The target is a beta-ketoacyl synthase N-terminal domain-containing protein from Streptomycetaceae.

Target sequence: MTPHLPTPDAPPDRATVAEPYLLAHGRWTADGDGPPPAVAGFTGSPFNPSIALAAERCLRQHLRGPLADDGPVVAVVLVSVTGDLDTDRVVAEALDTGRRVPPLLFFQSNPNAVLGHIAARWKLRGPVISLGAGHGAPSATAAALLDDGEAELVLLLTAEPGVSTASLYTHAHPENGTAFS

Starting nanobody, numbered sequentially along the chain: QVQLVESGGGLVQAGDSLRLACAASGITVRSLNVGWFRQAPGKEREYIARIFGYTSSTYYADSVKGRYTISRDNAKNTAYLQMNSLKPEDTANYYCAADKYYWSLRSPGDYDYWGQGTQVTVSS

Predicted starting complex, target first:
């Protein structure tokens, strides 16, 4: 017989972060697509152009062209497992503790440059962040940015050898329905 | 087939309120960017308000800001324009318009779907 045990403590008092709602997904694969279209300023590797193509395929599902000044605020987040773990750990720790991440991380790595290209092409006004391997679920990063009001939409990009993906997230809400249309 | 149908127009006195409705069918209003335009006789259509799909971010023209509120009810698949403190200058045909994509959405040509319009007349 189990003795009378106290109820486990309630979850932490901080606000519950709702799971984000996935609006669209785009993808590039070396095997399926071949070389991505060239992007000016990015040569010698498909890495940055493939990220740009995945972003393009994703964003076209919900954006007809560059956003107007009163368009939704869109953050851009890149997660790369093969990236700089030390730099990205510092950035991820700031996000996990609720610290503000500077909107443009110009001193990160070459992936920040392609993120700026994507943001400029589509007029995306939110934070631009690059993260490395070892961080929790990428969708949790998107949820945190949405919940703290830094963005209305999050474009989450992943880059791995031979595969780049883009996912567009918004706030989870009962009336937003299920994932992927 | 996507359809938008406005309702709620009518004749009112200055200072009164009206709520216009824009009922959607053939597409969910949750995903739509909905705009409201108005057109007085002999004038061009005026962009007055917009609500984005999903995010619910709103815009209001200066002529109506503070007096009009745009909203939607996803359960009824309907967008609304609440108009308070109406003035004779608000007399116009009111149109709801919608588009599936985020972009400019500042002019009539930016919207794929249109309602038939509903007349609002505000007497002095």
């Amino acid at each position: 017989m189990t003795p009378h045990l106290p109820t486990p403590d309630a979850p932490p008092d901080r606000a519950t972060v709702a799971e984000p709602y996935l609006l669209a997904h785009g993808r590039w694969t070396a095997d399926g697509d071949g070389p991505p279209p060239a992007v000016a300023g990015f040569t010698g590797s498909p890495f940055n152009p493939s990220i740009a193509l995945a972003a393009e395929r994703c964003l076209r599902q919900h954006l007809r062209g560059p956003l107007a000044d009163d368009g939704p605020v869109v953050a851009v987040v890149l997660v790369s497992v093969t990236g700089d773990l030390d730099t990205d750990r510092v950035v991820a720790e700031a996000l996990d503790t609720g610290r503000r991440v500077p909107p443009l991380l110009f001193f990160q790595s070459n992936p920040n440059a392609v993120l700026g290209h994507i943001a400029a092409r589509w007029k995306l006004r939110g934070p631009v962040i690059s993260l490395g391997a070892g961080h929790g679920a990428p969708s949790a990063t998107a949820a945190a940015l949405l919940d703290d009001g830094e963005a209305e939409l999050v474009l989450l990009l992943t880059a791995e050898p031979g595969v780049s993906t883009a996912s567009l997230y918004t706030h989870a809400h009962p009336e937003n329905g299920t994932a992927f249309s | 087939q996507v359809q938008l149908v406005e309702s709620g127009g009518g004749l009112v006195q200055a200072g009164d309120s009206l709520r216009l409705a824009c009922a959607a069918s053939g597409i969910t209003v949750r995903s739509l960017n909905v705009g409201w335009f108005r057109q007085a006789p002999g004038k061009e259509r005026e962009y007055i308000a917009r609500i984005f799909g999903y995010t619910s971010s709103t815009y209001y023209a200066d002529s109506v800001k503070g007096r009009y509120t745009i909203s939607r009810d996803n359960a009824k698949n309907t967008a609304y324009l609440q108009m308070n403190s109406l003035k004779p200058e608000d007399t116009a045909n009111y149109y709801c318009a919608a588009d599936k994509y985020y972009w400019s959405l500042r002019s009539p040509g930016d919207y794929d779907y249109w309602g038939q319009g509903t007349q609002v007349t505000v007497s002095s």

Every structure and binding outcome described here is predicted by computation, not measured.

The binder's R30 in CDR1 rests on the target's E175, and its Y54 in CDR2 lies against the target's Y21 and L23. Would R30N/Y54R make the binder better? Probably not; it looks far worse, with no reliable binding pose. A charged arginine may suit that hydrophobic patch poorly, but either mutation could be responsible.

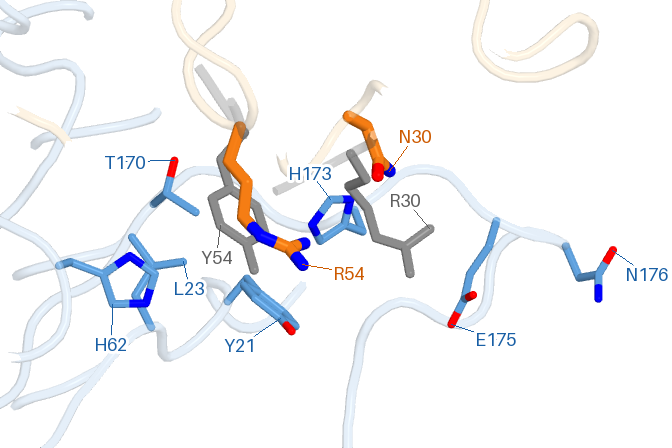
R30N/Y54R near the target's Y21, L23 and E175, with old side chains gray, new ones orange and target residues blue. Only one of the repeated predictions is pictured each time, with dashes for its possible hydrogen bonds; the description keeps to bonds found in a majority of the models.

The binder's F52 covers the target's G71 and P72, and S57 hydrogen-bonds to the target's E152. In CDR3, Y102 nestles among the target's H62, L63, P72 and L153, its backbone bonding to H62 and R64. How does F52V/S57H/Y102N bind compared with the running best? Far more weakly, by prediction, and its placement is uncertain. Losing two aromatic rings plausibly removes much of the nonpolar contact.

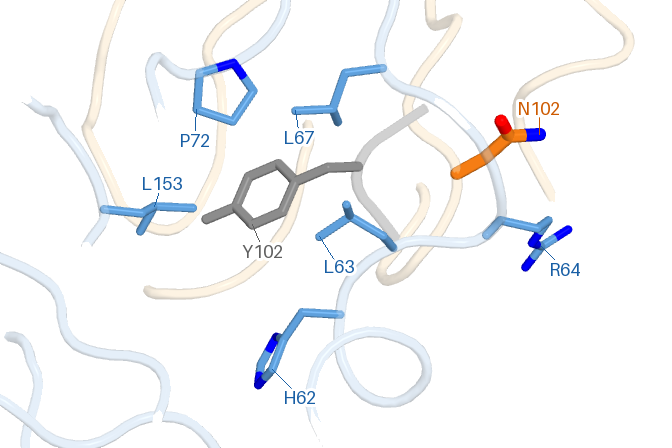
Y102N, laid onto the earlier design's pose, near the target's H62, L63, P72 and L153.

The binder's S31 has no steady contact with the target. Would S31T compromise the hold? Yes, likely severely, as no dependable pose emerges. The contacts do not explain why one extra methyl group costs so much.

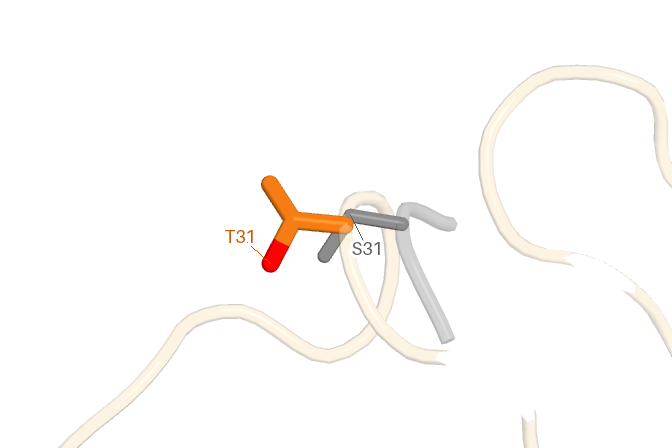
S31T, with no target residue close enough to draw.

The binder's Y54 leans on the target's Y21 and L23, while D112 forms a salt bridge with the target's R64. Would Y54S/D112A improve the binder? Probably not; it looks much worse and cannot be placed with confidence. A ring and a charge pair disappear together, and either loss could matter.

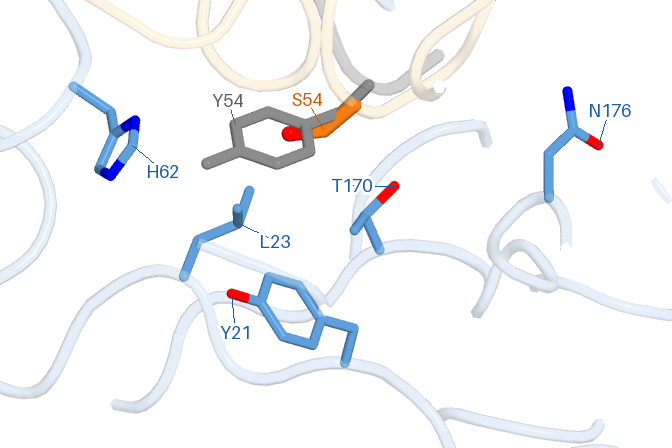
Y54S near the target's Y21 and L23.

How does Y54G alone, which removes the ring touching the target's Y21 and L23, bind compared with the running best? It is predicted to bind far more weakly, with no settled pose. The starting design seems to rely on that ring to cover the patch.

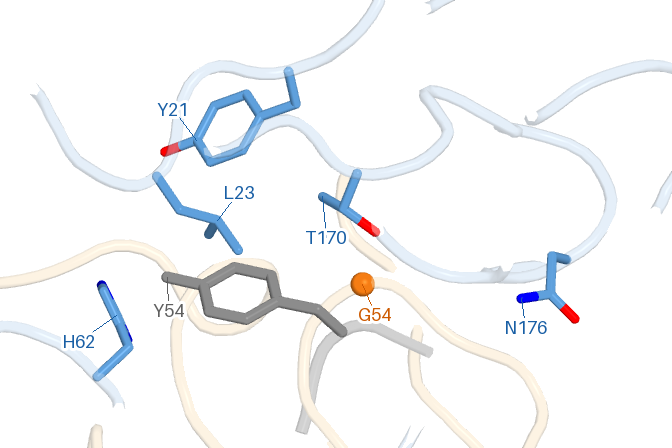
Y54G beside the target's Y21 and L23.

The binder's R30 touches the target's E175, and W103 lies along the target's R64. Would R30F/W103S compromise the hold? Unlikely; the hold would probably tighten, and this mutant becomes the running best. F30 packs against the target's H173, while S103 makes no lasting contact. The binder's Y54 and N74 reach the target's H62 and N176, respectively. The binder's R50 loses its salt bridge to the target's D70, and Y102 its backbone bond to R64. The new packing may outweigh these losses, though neither mutation can be credited separately.

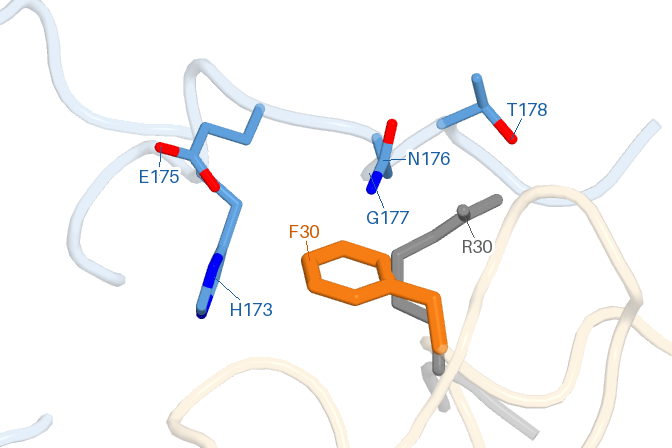
R30F near the target's H173, E175 and N176.

The binder's S57 hydrogen-bonds to the target's E152, and D112 pairs with the target's R64. Would S57T/D112G make the binder better? Probably not; it looks far worse. T57 keeps the hydrogen bond and adds packing, whereas G112 loses touch with the target, and the binder's N74 leaves the target's N176. The missing salt bridge is the likelier cause, although it is not tested alone.

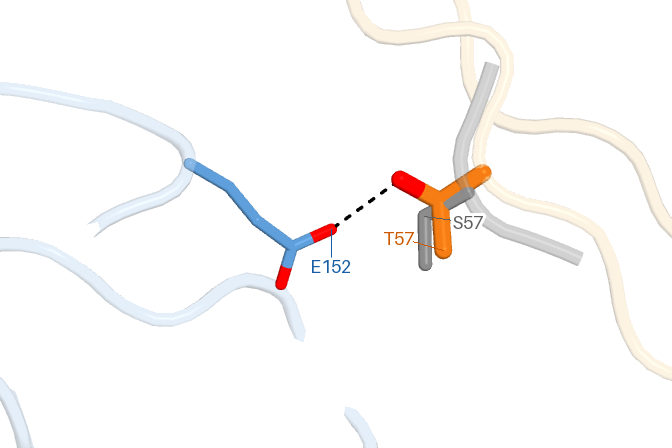
S57T beside the target's E152.

The binder's Y102 now sits against the target's H62, P72 and L153, with a backbone bond to H62. How does Y102K bind compared with the running best? The prediction is much weaker binding, without a trustworthy pose. This largely nonpolar pocket probably needs a broad ring, which neither lysine nor the earlier asparagine supplies.

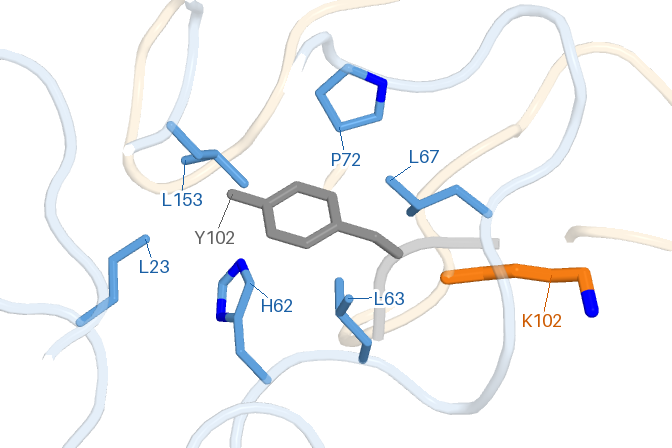
Y102K among the target's H62, P72 and L153.

The binder's F52 rests on the target's G71 and P72. Would F52W compromise the hold? Yes, it likely would. W52 keeps both contacts and hydrogen-bonds to the backbone of the target's D70. The binder's R50 regains its salt bridge to D70, and N74 trades the target's N176 for a hydrogen bond to H173. These added bonds do not explain the decline; perhaps the larger ring seats the binder less comfortably.

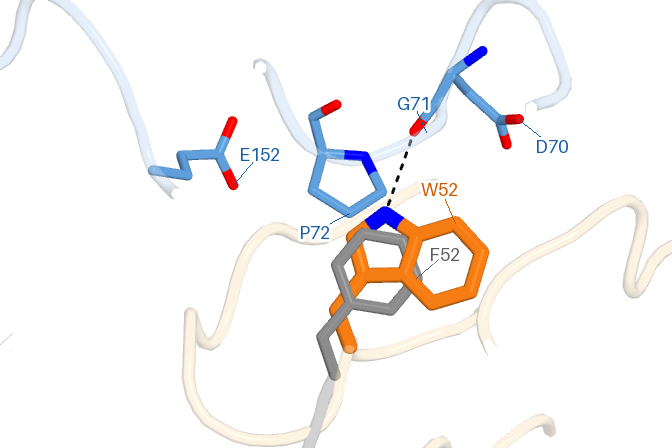
F52W near the target's D70, G71 and P72.

The binder's Y101 spreads over the target's Q61, H62 and R64. Would Y101I make a better binder? Probably not; it looks far worse, and the pose becomes uncertain. A compact, branched side chain presumably cannot cover this helix end and the following loop as a flat ring does.

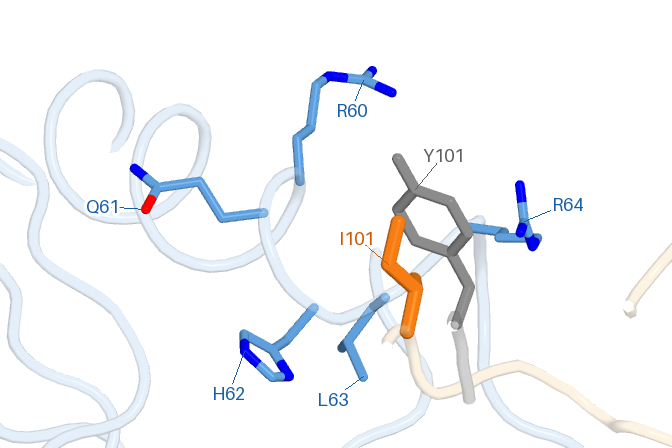
Y101I near the target's Q61, H62 and R64.

The binder's S31 has no steady partner, and F52 touches the target's G71 and P72. Y54 contacts the target's Y21, L23 and H62 and makes a backbone hydrogen bond to H173. How does S31T/F52Y/Y54G bind compared with the running best? It is predicted to bind more tightly and takes over as the running best.

The pose shifts. T31 now covers the target's Y21 and L23, Y52 lies on P72 and E152, and G54 makes backbone hydrogen bonds with T170 and H171. The binder's S57, K100 and Y101 gain contacts with the target's E152, H62 and L63, respectively, while the binder's T55 and N74 leave L153 and N176. S31T and Y54G each fare badly alone in the starting design, so context matters. Glycine may let CDR2 approach closely while threonine takes over the vacated patch, but F52Y and the inherited R30F/W103S could also contribute.

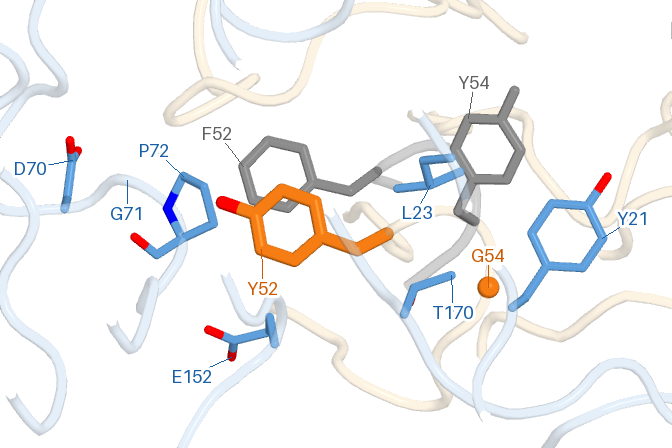
F52Y/Y54G near the target's Y21, L23, P72, E152 and T170.

The binder's V34 in CDR1 makes no regular contact with the target. Would V34M compromise the hold? Unlikely; the hold probably stays about the same, and the mutation is not kept. M34 also stays clear of the target, which may explain why its extra length matters little.

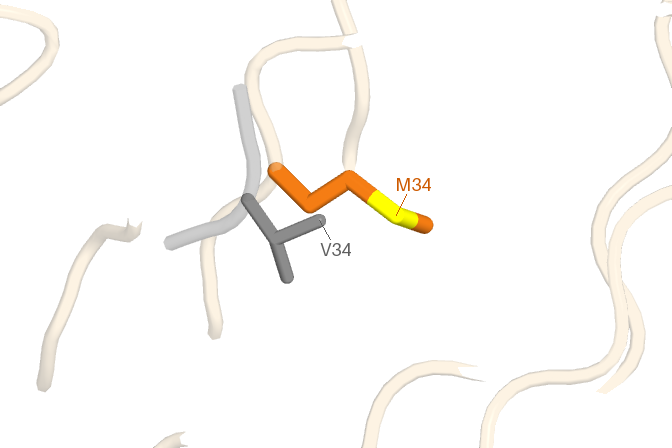
V34M, with no target residue within drawing range.

The binder's G109 in CDR3 likewise lacks a steady partner. Would G109E make the binder better? Probably not; it looks essentially unchanged, so glycine stays. The glutamate finds nothing on the target to pair with and presumably faces solvent.

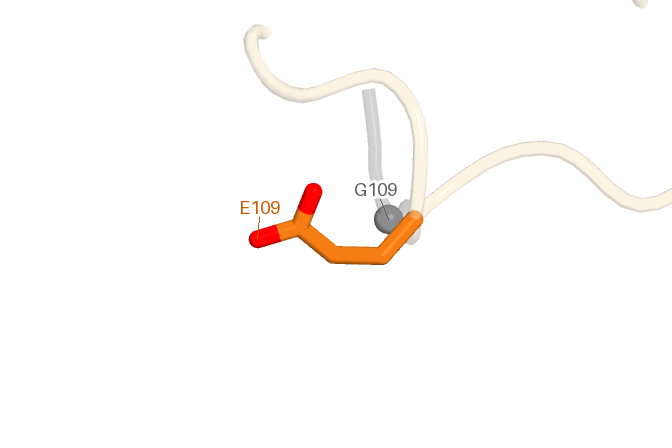
G109E, with no target residue near enough to show.

The binder's T31 touches the target's Y21 and L23, and S104 sits against the target's D70. How does T31L/S104H bind compared with the running best? More weakly, the prediction suggests. L31 retains only Y21, and H104 has no stable contact. The binder's Y52 and S57 stop packing on the target's E152, and R106 on D70. Gains elsewhere, including the salt bridge from the binder's R50 to D70, evidently do not compensate. One or both larger side chains may nudge the binder out of its close fit.

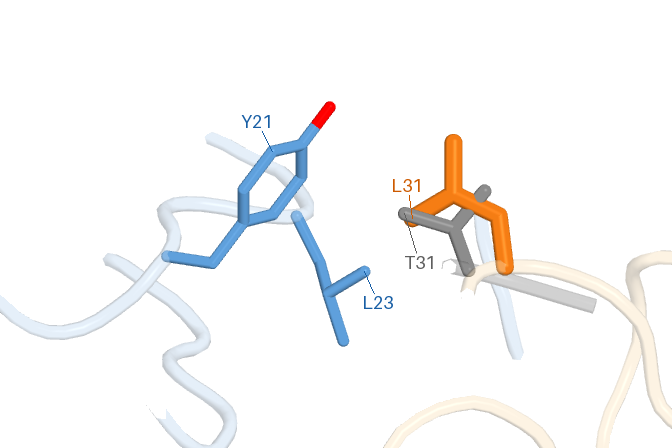
T31L beside the target's Y21 and L23.

The binder's Y52 contacts the target's P72 and E152, G54 bonds to the target's T170 and H171, and Y101 spans the target's Q61 through R64. Would Y52F/G54P/Y101F compromise the hold? Yes, likely by a wide margin. F101 keeps the same partners, but F52 swaps E152 for G71, and P54 packs against L23 and T170 without glycine's hydrogen bonds. The binder's S57 lets go of the target's E152 and T31 of L23, although the R50 salt bridge to D70 returns. This pattern points to the CDR2 mutations, without singling out either.

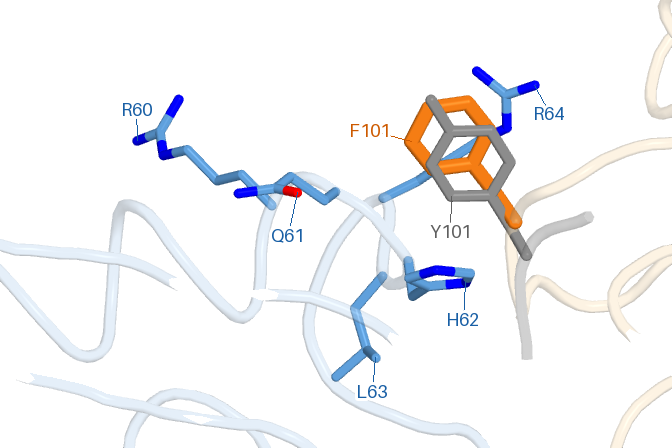
Y101F near the target's Q61, H62, L63 and R64.

The binder's G54 holds the target's T170 and H171 through backbone hydrogen bonds. Would G54D make the binder better? Probably not; it looks far worse, with no convincing pose. The shifted arrangement may leave little room for a side chain here, or may need a backbone shape that comes easily to glycine.

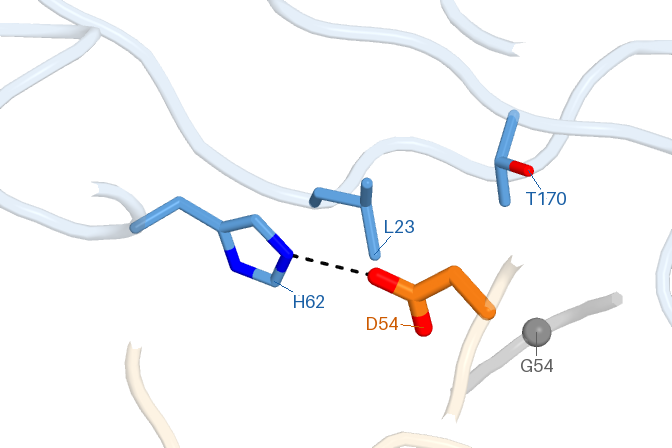
G54D near the target's L23, H62 and T170.

The binder's D99 forms a salt bridge with the target's R64. How does D99T bind compared with the running best? It is expected to bind more tightly and becomes the running best. T99 only grazes R64, while the neighboring K100 gains packing against the target's H62. Since the binder's D112 still pairs with R64, a second acid may be dispensable, and removing it may let CDR3 settle closer.

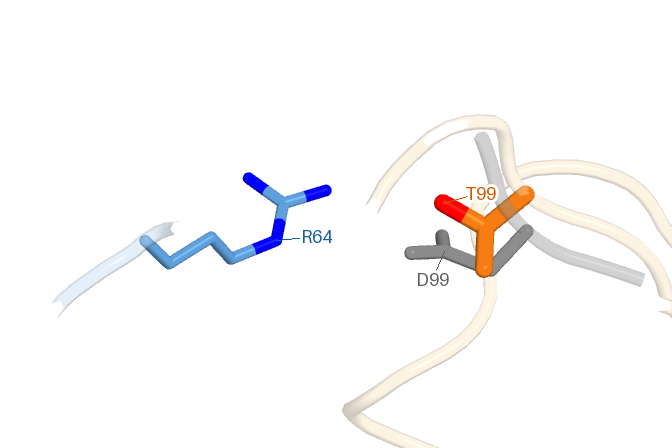
D99T beside the target's R64.

The best design overall carries R30F/S31T/F52Y/Y54G/D99T/W103S. It is predicted to bind far better than the starting nanobody, with a confidently modelled interface.

Final sequence: QVQLVESGGGLVQAGDSLRLACAASGITVFTLNVGWFRQAPGKEREYIARIYGGTSSTYYADSVKGRYTISRDNAKNTAYLQMNSLKPEDTANYYCAATKYYSSLRSPGDYDYWGQGTQVTVSS

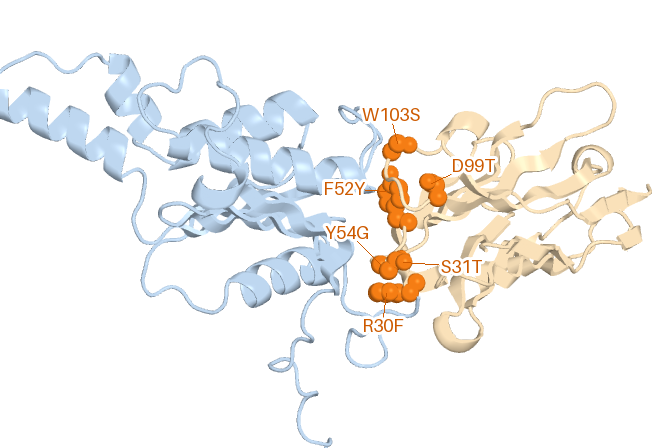
The whole final complex, with the target pale blue, the binder pale orange and side chains that differ from the start as orange spheres.

Against this target, the predictions favor aromatic rings at binder positions 101 and 102, one spread over the target's Q61 through R64 and the other tucked against L23, P72 and L153. They also favor a combination in CDR1 and CDR2: F30 against the target's Y21 and A172 through P174, a modest-sized T31 on Y21 and L23, Y52 on P72 and E152, and glycine at 54. That combination is best treated as a unit, because T31 and G54 each look harmful alone in the starting design.

The favored polar contacts join the binder's S57 to the target's E152, its R106 to D70, its D112 to R64, and the backbones of its K100 and Y102 to H62. Neutral threonine is preferred to aspartate at binder position 99, serine is accommodated at 103, and the changes tried at 34 and 109 make little difference.

The predictions argue against replacing the binder's rings at 101 and 102 with isoleucine and lysine, respectively, against tryptophan at 52, and against aspartate at 54 once the pose has shifted. Less directly, they discourage proline at 54, enlarging 31 and 104 together, and removing the acid at 112. Extra salt bridges are no guarantee of better predicted binding, since the one from the binder's R50 to the target's D70 returns only in mutants that fare worse.